User: What surface of the target does this antibody Fv cover? The target is adenosylmethionine--8-amino-7-oxononanoate transaminase from Neisseria flavescens, possibly just one domain of it.

Target sequence: MKSLRDLVEQGNYLQLNMQAFRQILAEKDYVKEVRVLGAIGVVEMKSAVNMKTLVPRFVEQGVWIRPFGKLVYVMPPFVIKDDELQKLTEGMILALTQEYEH

Starting antibody: VH: QVQLVQSGAEVKKPGASVKVSCKASGYTFPLVYINWVRQAPGQGLEWMGLIILSNGYTNYAQKLQGRVTMTTDTSTSTAYMELRSLRSDDTAVYYCARSDLLTRSEYWGQGTLVTVSS VL: DIQMTQSPSSLSASVGDRVTITCKASQNIKKYLGWYQQKPGKAPKRLIYSASTLDSGVPSRFSGSGSGTEFTLTISNLQPEDFATYYCQQTYRTPYTFGQGTKLEIK

Computed backbone of the complex, before any changes:
């Protein structure tokens, strides 16, 4: 049986990951705002994205994200496993960094 | 245009349950969530919880944990809030508020008065 | 839970005045703060989100400022329709708590 500490720490990963995701992206000069609720993340860009260049970067990261105008968002099931959530949030950060930074 | 219409006023006895409905008309995006907020007579606003319409994810205020259930029926675009084991201090106007994570739009229902008295 | 404290609890002002309402958060909530107006018998109406962004249709005499833990709603050139109760709400982390309210009364 897992300890009570282990269960609490597992319950906190989703919150901590999404908080870090929000903090990293919200400080980017090309991002207007980041909104998180559960495992949902919405990144509102300052300008509409170039889907022709950005979508392939998501594919390269192994994440299936489709932008909508200024919005780039993810909506995984709220029971997503920790490693799957990490791949999703890190892949999104890396793709956006590649698109807007060197 | 989105409109939120709530069910009518209710009078309940302590120990009973109440289920308030909140029907949205108009287009609904997949990242919409419904907040439930109540206001006792002469008091401020109290956040009760929320439900994400697309997947049924809920988050409840800890004060109400165990007594409240929020659900949705996507076929009718209706959200429900059920509060059980009613007490006299549950007398309040109950509001639903629809928030859109993508557009930042927000719409409020007209409120539902629930009176709990013996 | 993040506590939201408003000041003052009430104030009186005249048409044409400039009034300021303050909201303090118990934790850093960045800019995830909204301001609401409520008139008796009506649902609340959001005026401002993200600390300083006016909602659609809200007059420009309303403005919001602040980040972190301290936020201000300013109403310039106060109009008769502005006499109401005002609430702040944080949307940084659930539960999305409200301040206790500020009643703005006509002098």
């Amino acid at each position: 049986m897992k300890s009570l500490r282990d269960l609490v720490e597992q319950g906190n990963y989703l919150q901590l990951n999404m908080q870090a995701f929000r903090q990293i992206l919200a400080e980017k000069d090309y991002v207007k705002e980041v909104r998180v609720l559960g495992a949902i993340g919405v990144v509102e860009m300052k300008s509409a994205v170039n889907m022709k260049t950005l979508v392939p970067r998501f594919v390269e990261q192994g994440v299936w994200i489709r932008p909508f105008g200024k919005l780039v968002y993810v909506m995984p099931p709220f029971v997503i496993k920790d490693d799957e959530l990490q791949k999703l949030t890190e892949g999104m950060i890396l793709a956006l960094t590649q698109e807007y930074e060197h | 245009q989105v409109q939120l219409v709530q069910s009518g006023a209710e009078v309940k006895k302590p120990g009973a349950s109440v289920k308030v409905s909140c029907k949205a008309s108009g287009y609904t995006f997949p990242l919409v969530y419904i907040n439930w907020v109540r206001q006792a007579p002469g008091q401020g606003l109290e956040w009760m919880g929320l439900i994400i319409l697309s997947n049924g994810y809920t988050n409840y205020a800890q004060k109400l944990q165990g007594r409240v259930t929020m659900t949705t029926d996507t076929s009718t675009s209706t959200a429900y809030m059920e509060l059980r084991s009613l007490r006299s201090d549950d007398t309040a106007v109950y509001y639903c508020a629809r928030s859109d994570l993508l557009t930042r739009s927000e719409y409020w229902g007209q409120g539902t008065l629930v009176t709990v008295s013996s | 839970d993040i506590q939201m404290t408003q000041s003052p609890s009430s104030l009186s002002a005249s048409v044409g005045d400039r009034v300021t309402i303050t909201c303090k958060a118990s934790q850093n909530i960045k800019k995830y703060l909204g301001w609401y107006q409520q008139k008796p018998g009506k649902a609340p109406k959001r005026l401002i989100y993200s600390a300083s962004t006016l909602d659609s249709g809200v007059p420009s005499r309303f403005s919001g400022s602040g980040s972190g833990t301290e936020f201000t709603l300013t109403i310039s050139n106060l109009q008769p329709e502005d006499f109401a109760t005002y609430y702040c709400q944080q949307t940084y982390r659930t539960p999305y708590t409200f301040g206790q309210g500020t009643k703005l009364e006509i002098k």

Expert: The heavy chain covers a hydrophobic patch of strands and loops, including target Leu37, Ile40, Val42, Leu71, Tyr73, Met75 and Phe78. Beside it lie the target's charged Glu33 and Arg35, and a helix bearing Arg22 that faces the light chain. Numbering is sequential along each chain. All structures and binding outcomes here come from a prediction model, not from measurement.

User: What do heavy-chain L101W and light-chain K30W do together?

Expert: Predicted binding is far weaker, so the starting design remains the baseline. Heavy-chain Leu101 packs against target Leu37 and Ile40, and its backbone hydrogen-bonds to Arg35, while light-chain Lys30 has no lasting contact. Tryptophan may be too bulky at 101, but the variant has no reliable pose and neither substitution is isolated.

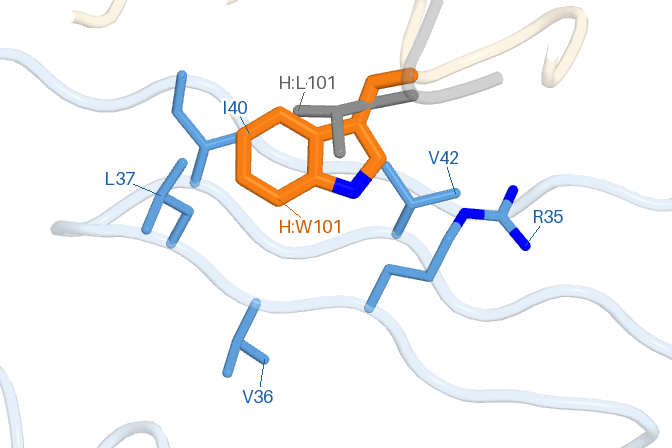
Heavy-chain L101W near target Arg35, Leu37 and Ile40, with the old side chain gray, the new one orange and target residues blue. Throughout, dashed lines are the polar contacts of just the one model drawn; only those that persist from model to model count as bonds in the text.

User: And heavy-chain N55R?

Expert: It ranks about the same and is not kept. Asparagine rests against target Phe78, whereas the longer arginine lies against Met75 and hydrogen-bonds to the backbone of Met75 and Pro76. The new bonds bring no evident gain.

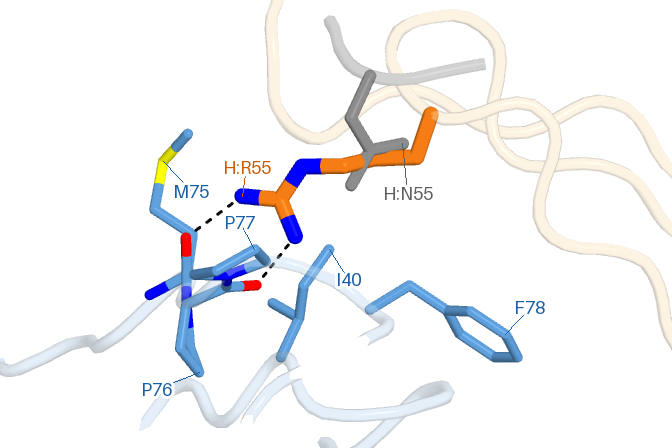
Heavy-chain N55R near target Met75, Pro76 and Phe78.

User: What about heavy-chain S54Q and L102G with light-chain Y92Q and Y96D?

Expert: The set is predicted to destabilize the complex severely, leaving no dependable pose. In the baseline, heavy-chain Leu102 nestles against target Val42, Leu71 and Tyr73, and light-chain Tyr92 against Arg22; the other two positions only graze the target. Glycine cannot supply leucine's packing, though any of the four could contribute.

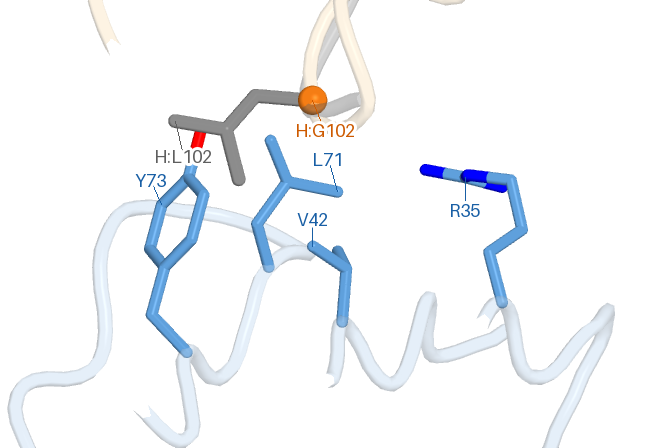
Heavy-chain L102G near target Val42, Leu71 and Tyr73.

User: How does heavy-chain L102D fare alone?

Expert: It ranks worse, and its placement is uncertain. Leucine suits the nonpolar surface of target Val42, Leu71 and Tyr73, where a charged aspartate would probably lose water with little compensation.

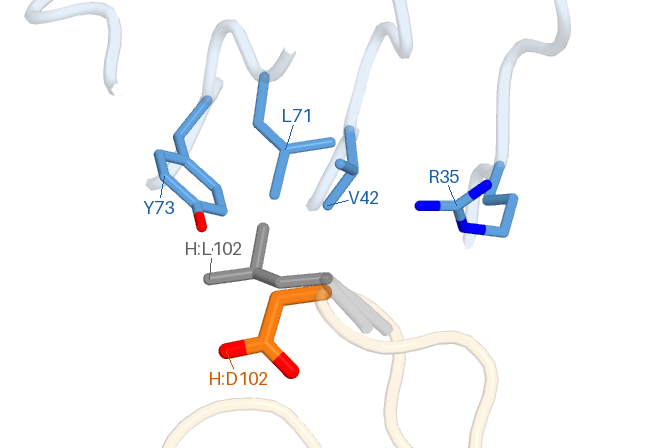
Heavy-chain L102D near target Arg35, Val42, Leu71 and Tyr73.

User: What happens with light-chain K30Y and R93E?

Expert: The modelled interaction gets stronger, and both enter the baseline. Unlike the lysine, light-chain Tyr30 lies against target Gln23 and hydrogen-bonds to it. Light-chain Glu93 hydrogen-bonds to target Gln19, which arginine only brushed. Shedding positive charge near target Arg22 may also help, but the credit cannot be divided.

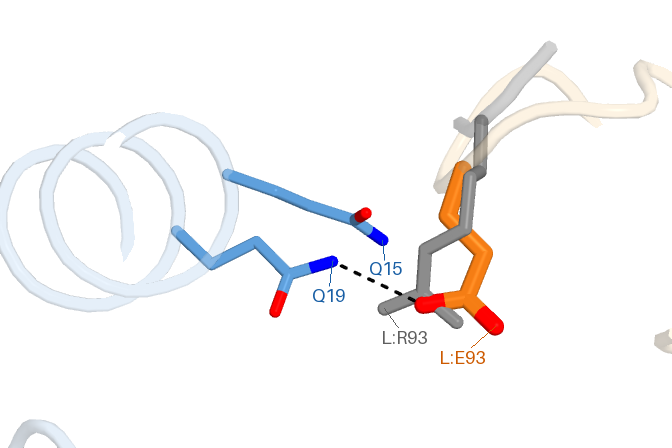
Light-chain R93E near target Gln15 and Gln19.

User: And heavy-chain S99T with L102P?

Expert: They are predicted to diminish binding sharply, with no trustworthy pose. Heavy-chain Ser99 has no consistent contact, but Leu102 offers both hydrophobic packing and a backbone hydrogen bond to target Arg35. Proline lacks an amide hydrogen and could distort the loop, although threonine may also play a part.

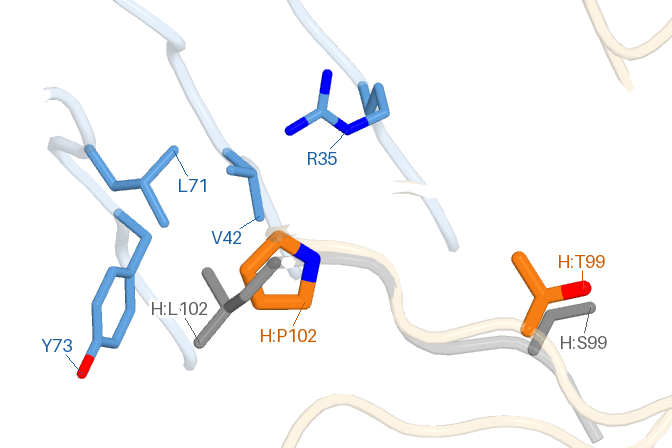
Heavy-chain L102P and S99T near target Arg35, Val42, Leu71 and Tyr73.

User: What does light-chain Y32S do?

Expert: It is predicted to stabilize the complex and joins the baseline. Tyrosine leans on target Arg22 and hydrogen-bonds to the Val34 backbone; serine bonds to Glu33 instead. The smaller residue seems to let the antibody resettle. Heavy-chain Leu101 trades target Leu37 for Arg35 and Val42, light-chain Tyr30 shifts its packing from target Gln23 to Ala26, and heavy-chain Leu31 leaves target Tyr73.

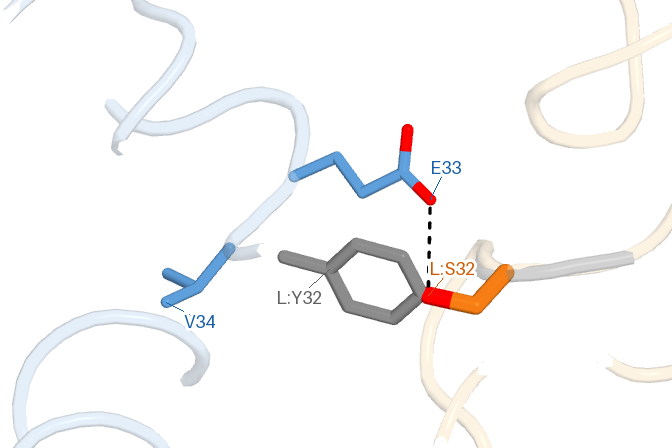
Light-chain Y32S near target Glu33 and Val34, with the old binder laid onto the new pose.

User: What about light-chain Y92F?

Expert: Predicted binding is essentially unchanged, so the baseline keeps tyrosine. Phenylalanine loses the side-chain hydrogen bond to target Arg22 but preserves the packing and backbone bond, suggesting that the hydroxyl is dispensable.

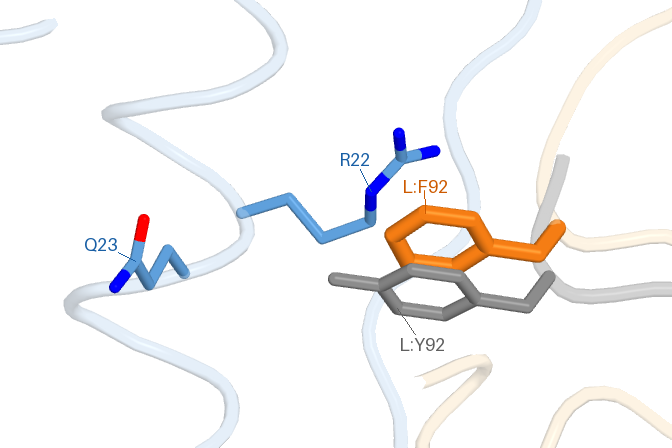
Light-chain Y92F near target Arg22 and Gln23.

User: And heavy-chain L50Q?

Expert: This variant ranks far worse and has no credible pose. Heavy-chain Leu50 helps enclose target Leu37, and a polar amide is probably a poor partner for that hydrocarbon side chain.

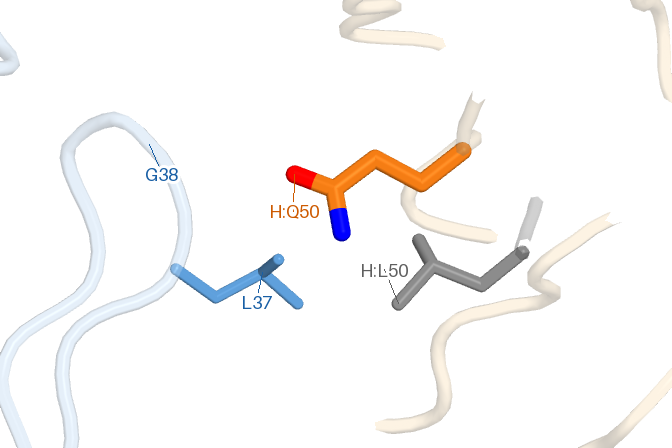
Heavy-chain L50Q near target Leu37 and Gly38.

User: How do heavy-chain Y33F and R104F fare?

Expert: The modelled interaction gets much weaker. Heavy-chain Phe33 still meets target Leu37, and Phe104 still meets target Arg35, but the salt bridge from 104 to target Glu33 disappears. Heavy-chain Leu101 also slips from target Val42 to Leu37. The lost charge pair is a plausible cause, though not isolated.

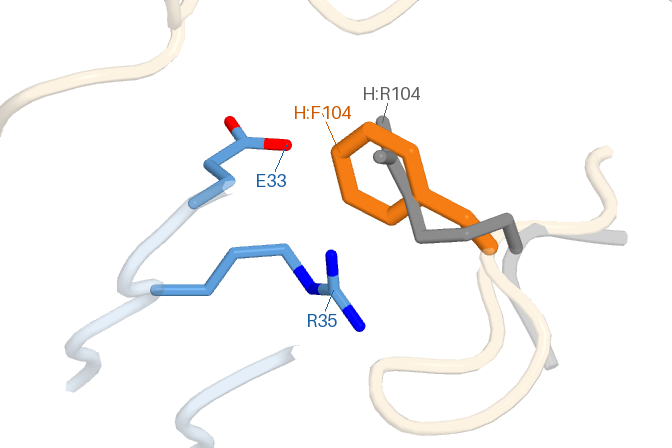
Heavy-chain R104F near target Glu33 and Arg35.

User: What does heavy-chain N55F do?

Expert: It is predicted to destabilize the complex. Asparagine now only skims target Phe78, while phenylalanine presses against Ile40, Met75 and Phe78. The added contact does not explain the decline.

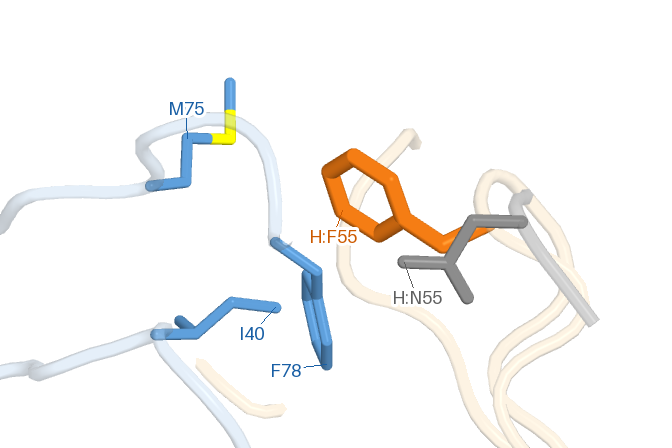
Heavy-chain N55F near target Ile40, Met75 and Phe78.

User: And light-chain Y96W?

Expert: The ranking hardly moves, and the baseline stands. Tyrosine sits at the fringe of target Val36 and Leu37; the larger tryptophan settles against Leu37 without apparent benefit.

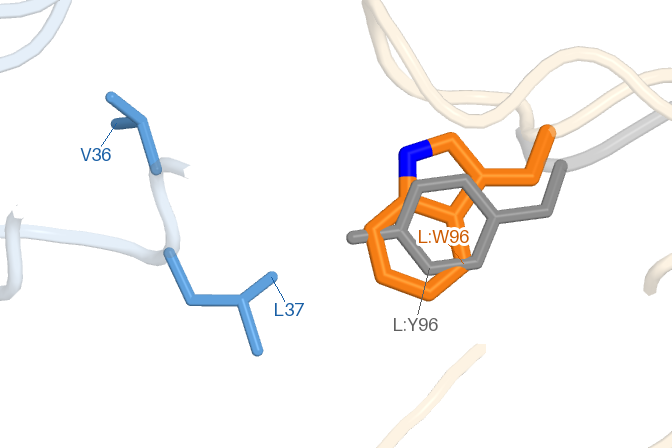
Light-chain Y96W near target Val36 and Leu37.

User: What about heavy-chain P30D, L53P and N55R with light-chain Y92F?

Expert: Together they are predicted to boost binding, and all four enter the baseline. Heavy-chain Arg55 lies against target Ile40 and hydrogen-bonds to the backbone of Gly38, Met75 and Pro76. Heavy-chain Asp30 gives up proline's contact with target Met75, position 53 stays out of steady contact, and light-chain Phe92 holds target Arg22. N55R and Y92F were each neutral on earlier baselines, so the altered prolines may help position the arginine, but that is an inference.

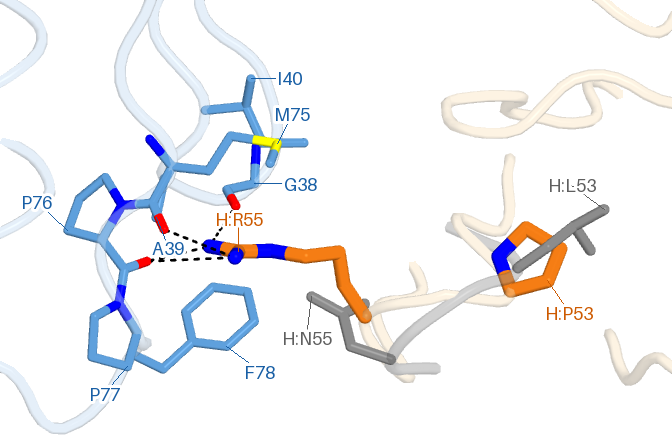
Heavy-chain N55R and L53P near target Gly38, Ile40, Met75 and Pro76.

User: How do heavy-chain L102I and R104T compare?

Expert: Predicted binding is much weaker. Heavy-chain Ile102 keeps target Val42 and Tyr73 but misses Leu71, and Thr104 cannot form the salt bridge to target Glu33. Heavy-chain Arg55 and Leu101 also lose their respective contacts with target Gly38 and Arg35. Again a large decline accompanies removal of heavy-chain Arg104, and again another substitution is present.

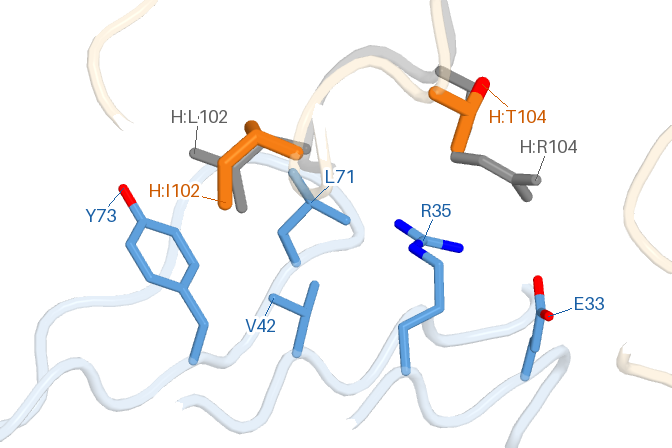
Heavy-chain L102I and R104T near target Glu33, Arg35, Val42, Leu71 and Tyr73.

User: And heavy-chain Y57F and L102F with light-chain K31D and F92D?

Expert: The combination ranks far worse, and its pose is unresolved. Heavy-chain Phe102 could crowd the site that leucine fills, light-chain Asp92 removes the ring against target Arg22, and light-chain Asp31 brings negative charge near target Glu33. Heavy-chain 57, which covers target Gly38 and Phe78, loses just a hydroxyl. No single cause can be assigned.

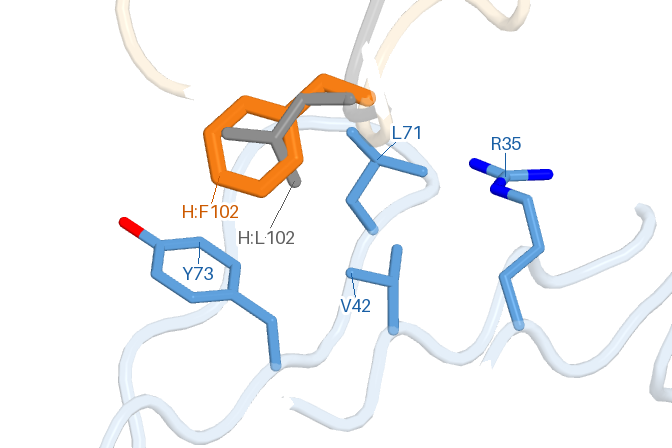
Heavy-chain L102F near target Val42, Leu71 and Tyr73.

User: What do heavy-chain L31I and Y33W do?

Expert: They are predicted to destabilize the complex greatly. Heavy-chain Ile31 keeps target Met75 but swaps Ile40 for Tyr73, while Trp33 stays on target Leu37, now joined by heavy-chain Tyr57. Heavy-chain Arg55 lets go of target Gly38 and Ile40, and heavy-chain Leu101 of target Arg35. The changed shapes seem to disturb their neighbours.

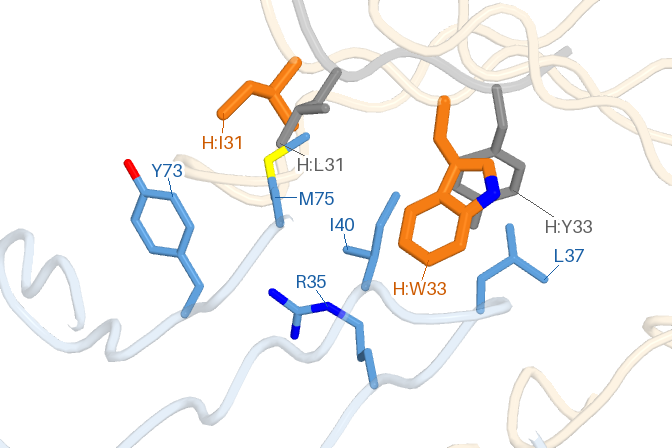
Heavy-chain L31I and Y33W near target Leu37, Ile40, Tyr73 and Met75.

User: What about heavy-chain L102I with light-chain Y30E?

Expert: The modelled interaction gets weaker. Here heavy-chain Ile102 retains target Val42, Leu71 and Tyr73. Light-chain Tyr30 lies across target Ala26 and Glu27 and hydrogen-bonds to the latter, whereas glutamate moves to Arg22, perhaps repelled by Glu27. Heavy-chain Arg55 also loses target Gly38, Ile40 and Pro76. Either substitution could be responsible.

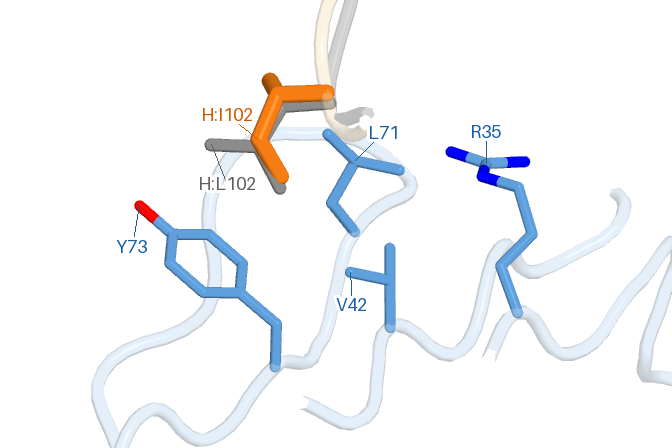
Heavy-chain L102I near target Val42, Leu71 and Tyr73.

User: And heavy-chain Y57D with light-chain Y30H?

Expert: This pair is predicted to diminish binding. Heavy-chain Asp57 abandons target Gly38 and Phe78, and nearby Arg55 loses its bonds to target Gly38 and Met75. Light-chain His30 keeps target Ala26 and the hydrogen bond to Glu27, so losing the ring at 57 seems the likelier, though unproven, cause.

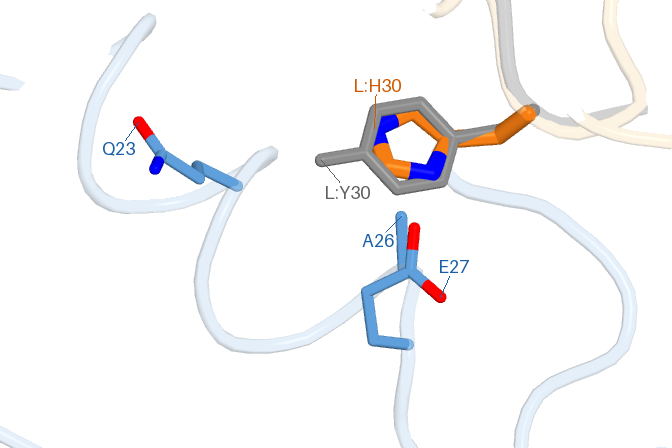
Light-chain Y30H near target Gln23, Ala26 and Glu27.

User: Which design comes out best overall?

Expert: The one combining heavy-chain P30D, L53P and N55R with light-chain K30Y, Y32S, Y92F and R93E. It ranks far better than the start, and its predicted interface is confident.

Final antibody: VH: QVQLVQSGAEVKKPGASVKVSCKASGYTFDLVYINWVRQAPGQGLEWMGLIIPSRGYTNYAQKLQGRVTMTTDTSTSTAYMELRSLRSDDTAVYYCARSDLLTRSEYWGQGTLVTVSS VL: DIQMTQSPSSLSASVGDRVTITCKASQNIYKSLGWYQQKPGKAPKRLIYSASTLDSGVPSRFSGSGSGTEFTLTISNLQPEDFATYYCQQTFETPYTFGQGTKLEIK

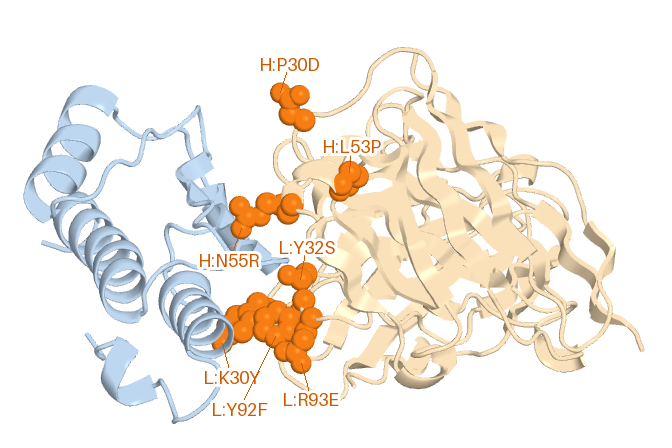
The final complex, with the target pale blue, the binder pale orange and side chains that differ from the start as orange spheres.

User: So what does this target want from a binder?

Expert: The predictions favor a closely fitted hydrophobic centre. Heavy-chain Leu101 and Leu102 cover target Leu37, Ile40, Val42, Leu71 and Tyr73; heavy-chain Tyr33, Leu50 and Ile52 surround target Leu37; and heavy-chain Leu31 and Tyr57 reach target Met75 and Phe78, respectively.

Around it, they favor matched polar partners. Heavy-chain Arg104 and a small light-chain Ser32 engage target Glu33, as does light-chain Ser50, while light-chain Ser52 and Thr53 bond to target Lys32. Heavy-chain Arg55 reaches the target's loop backbone, though it shows no gain alone. On the target helix, Arg22 takes an aromatic ring from light-chain 92 and a salt bridge from light-chain Glu93, and Ala26 and Glu27 take light-chain Tyr30.

They disfavor glutamine at heavy-chain 50, aspartate at 102 and phenylalanine at 55. Every variant replacing heavy-chain Leu101, Leu102 or Arg104 ranks worse, although most carry other substitutions too. Extra bulk is no dependable route to stronger predicted binding: the only single substitution that improves the ranking makes a side chain smaller.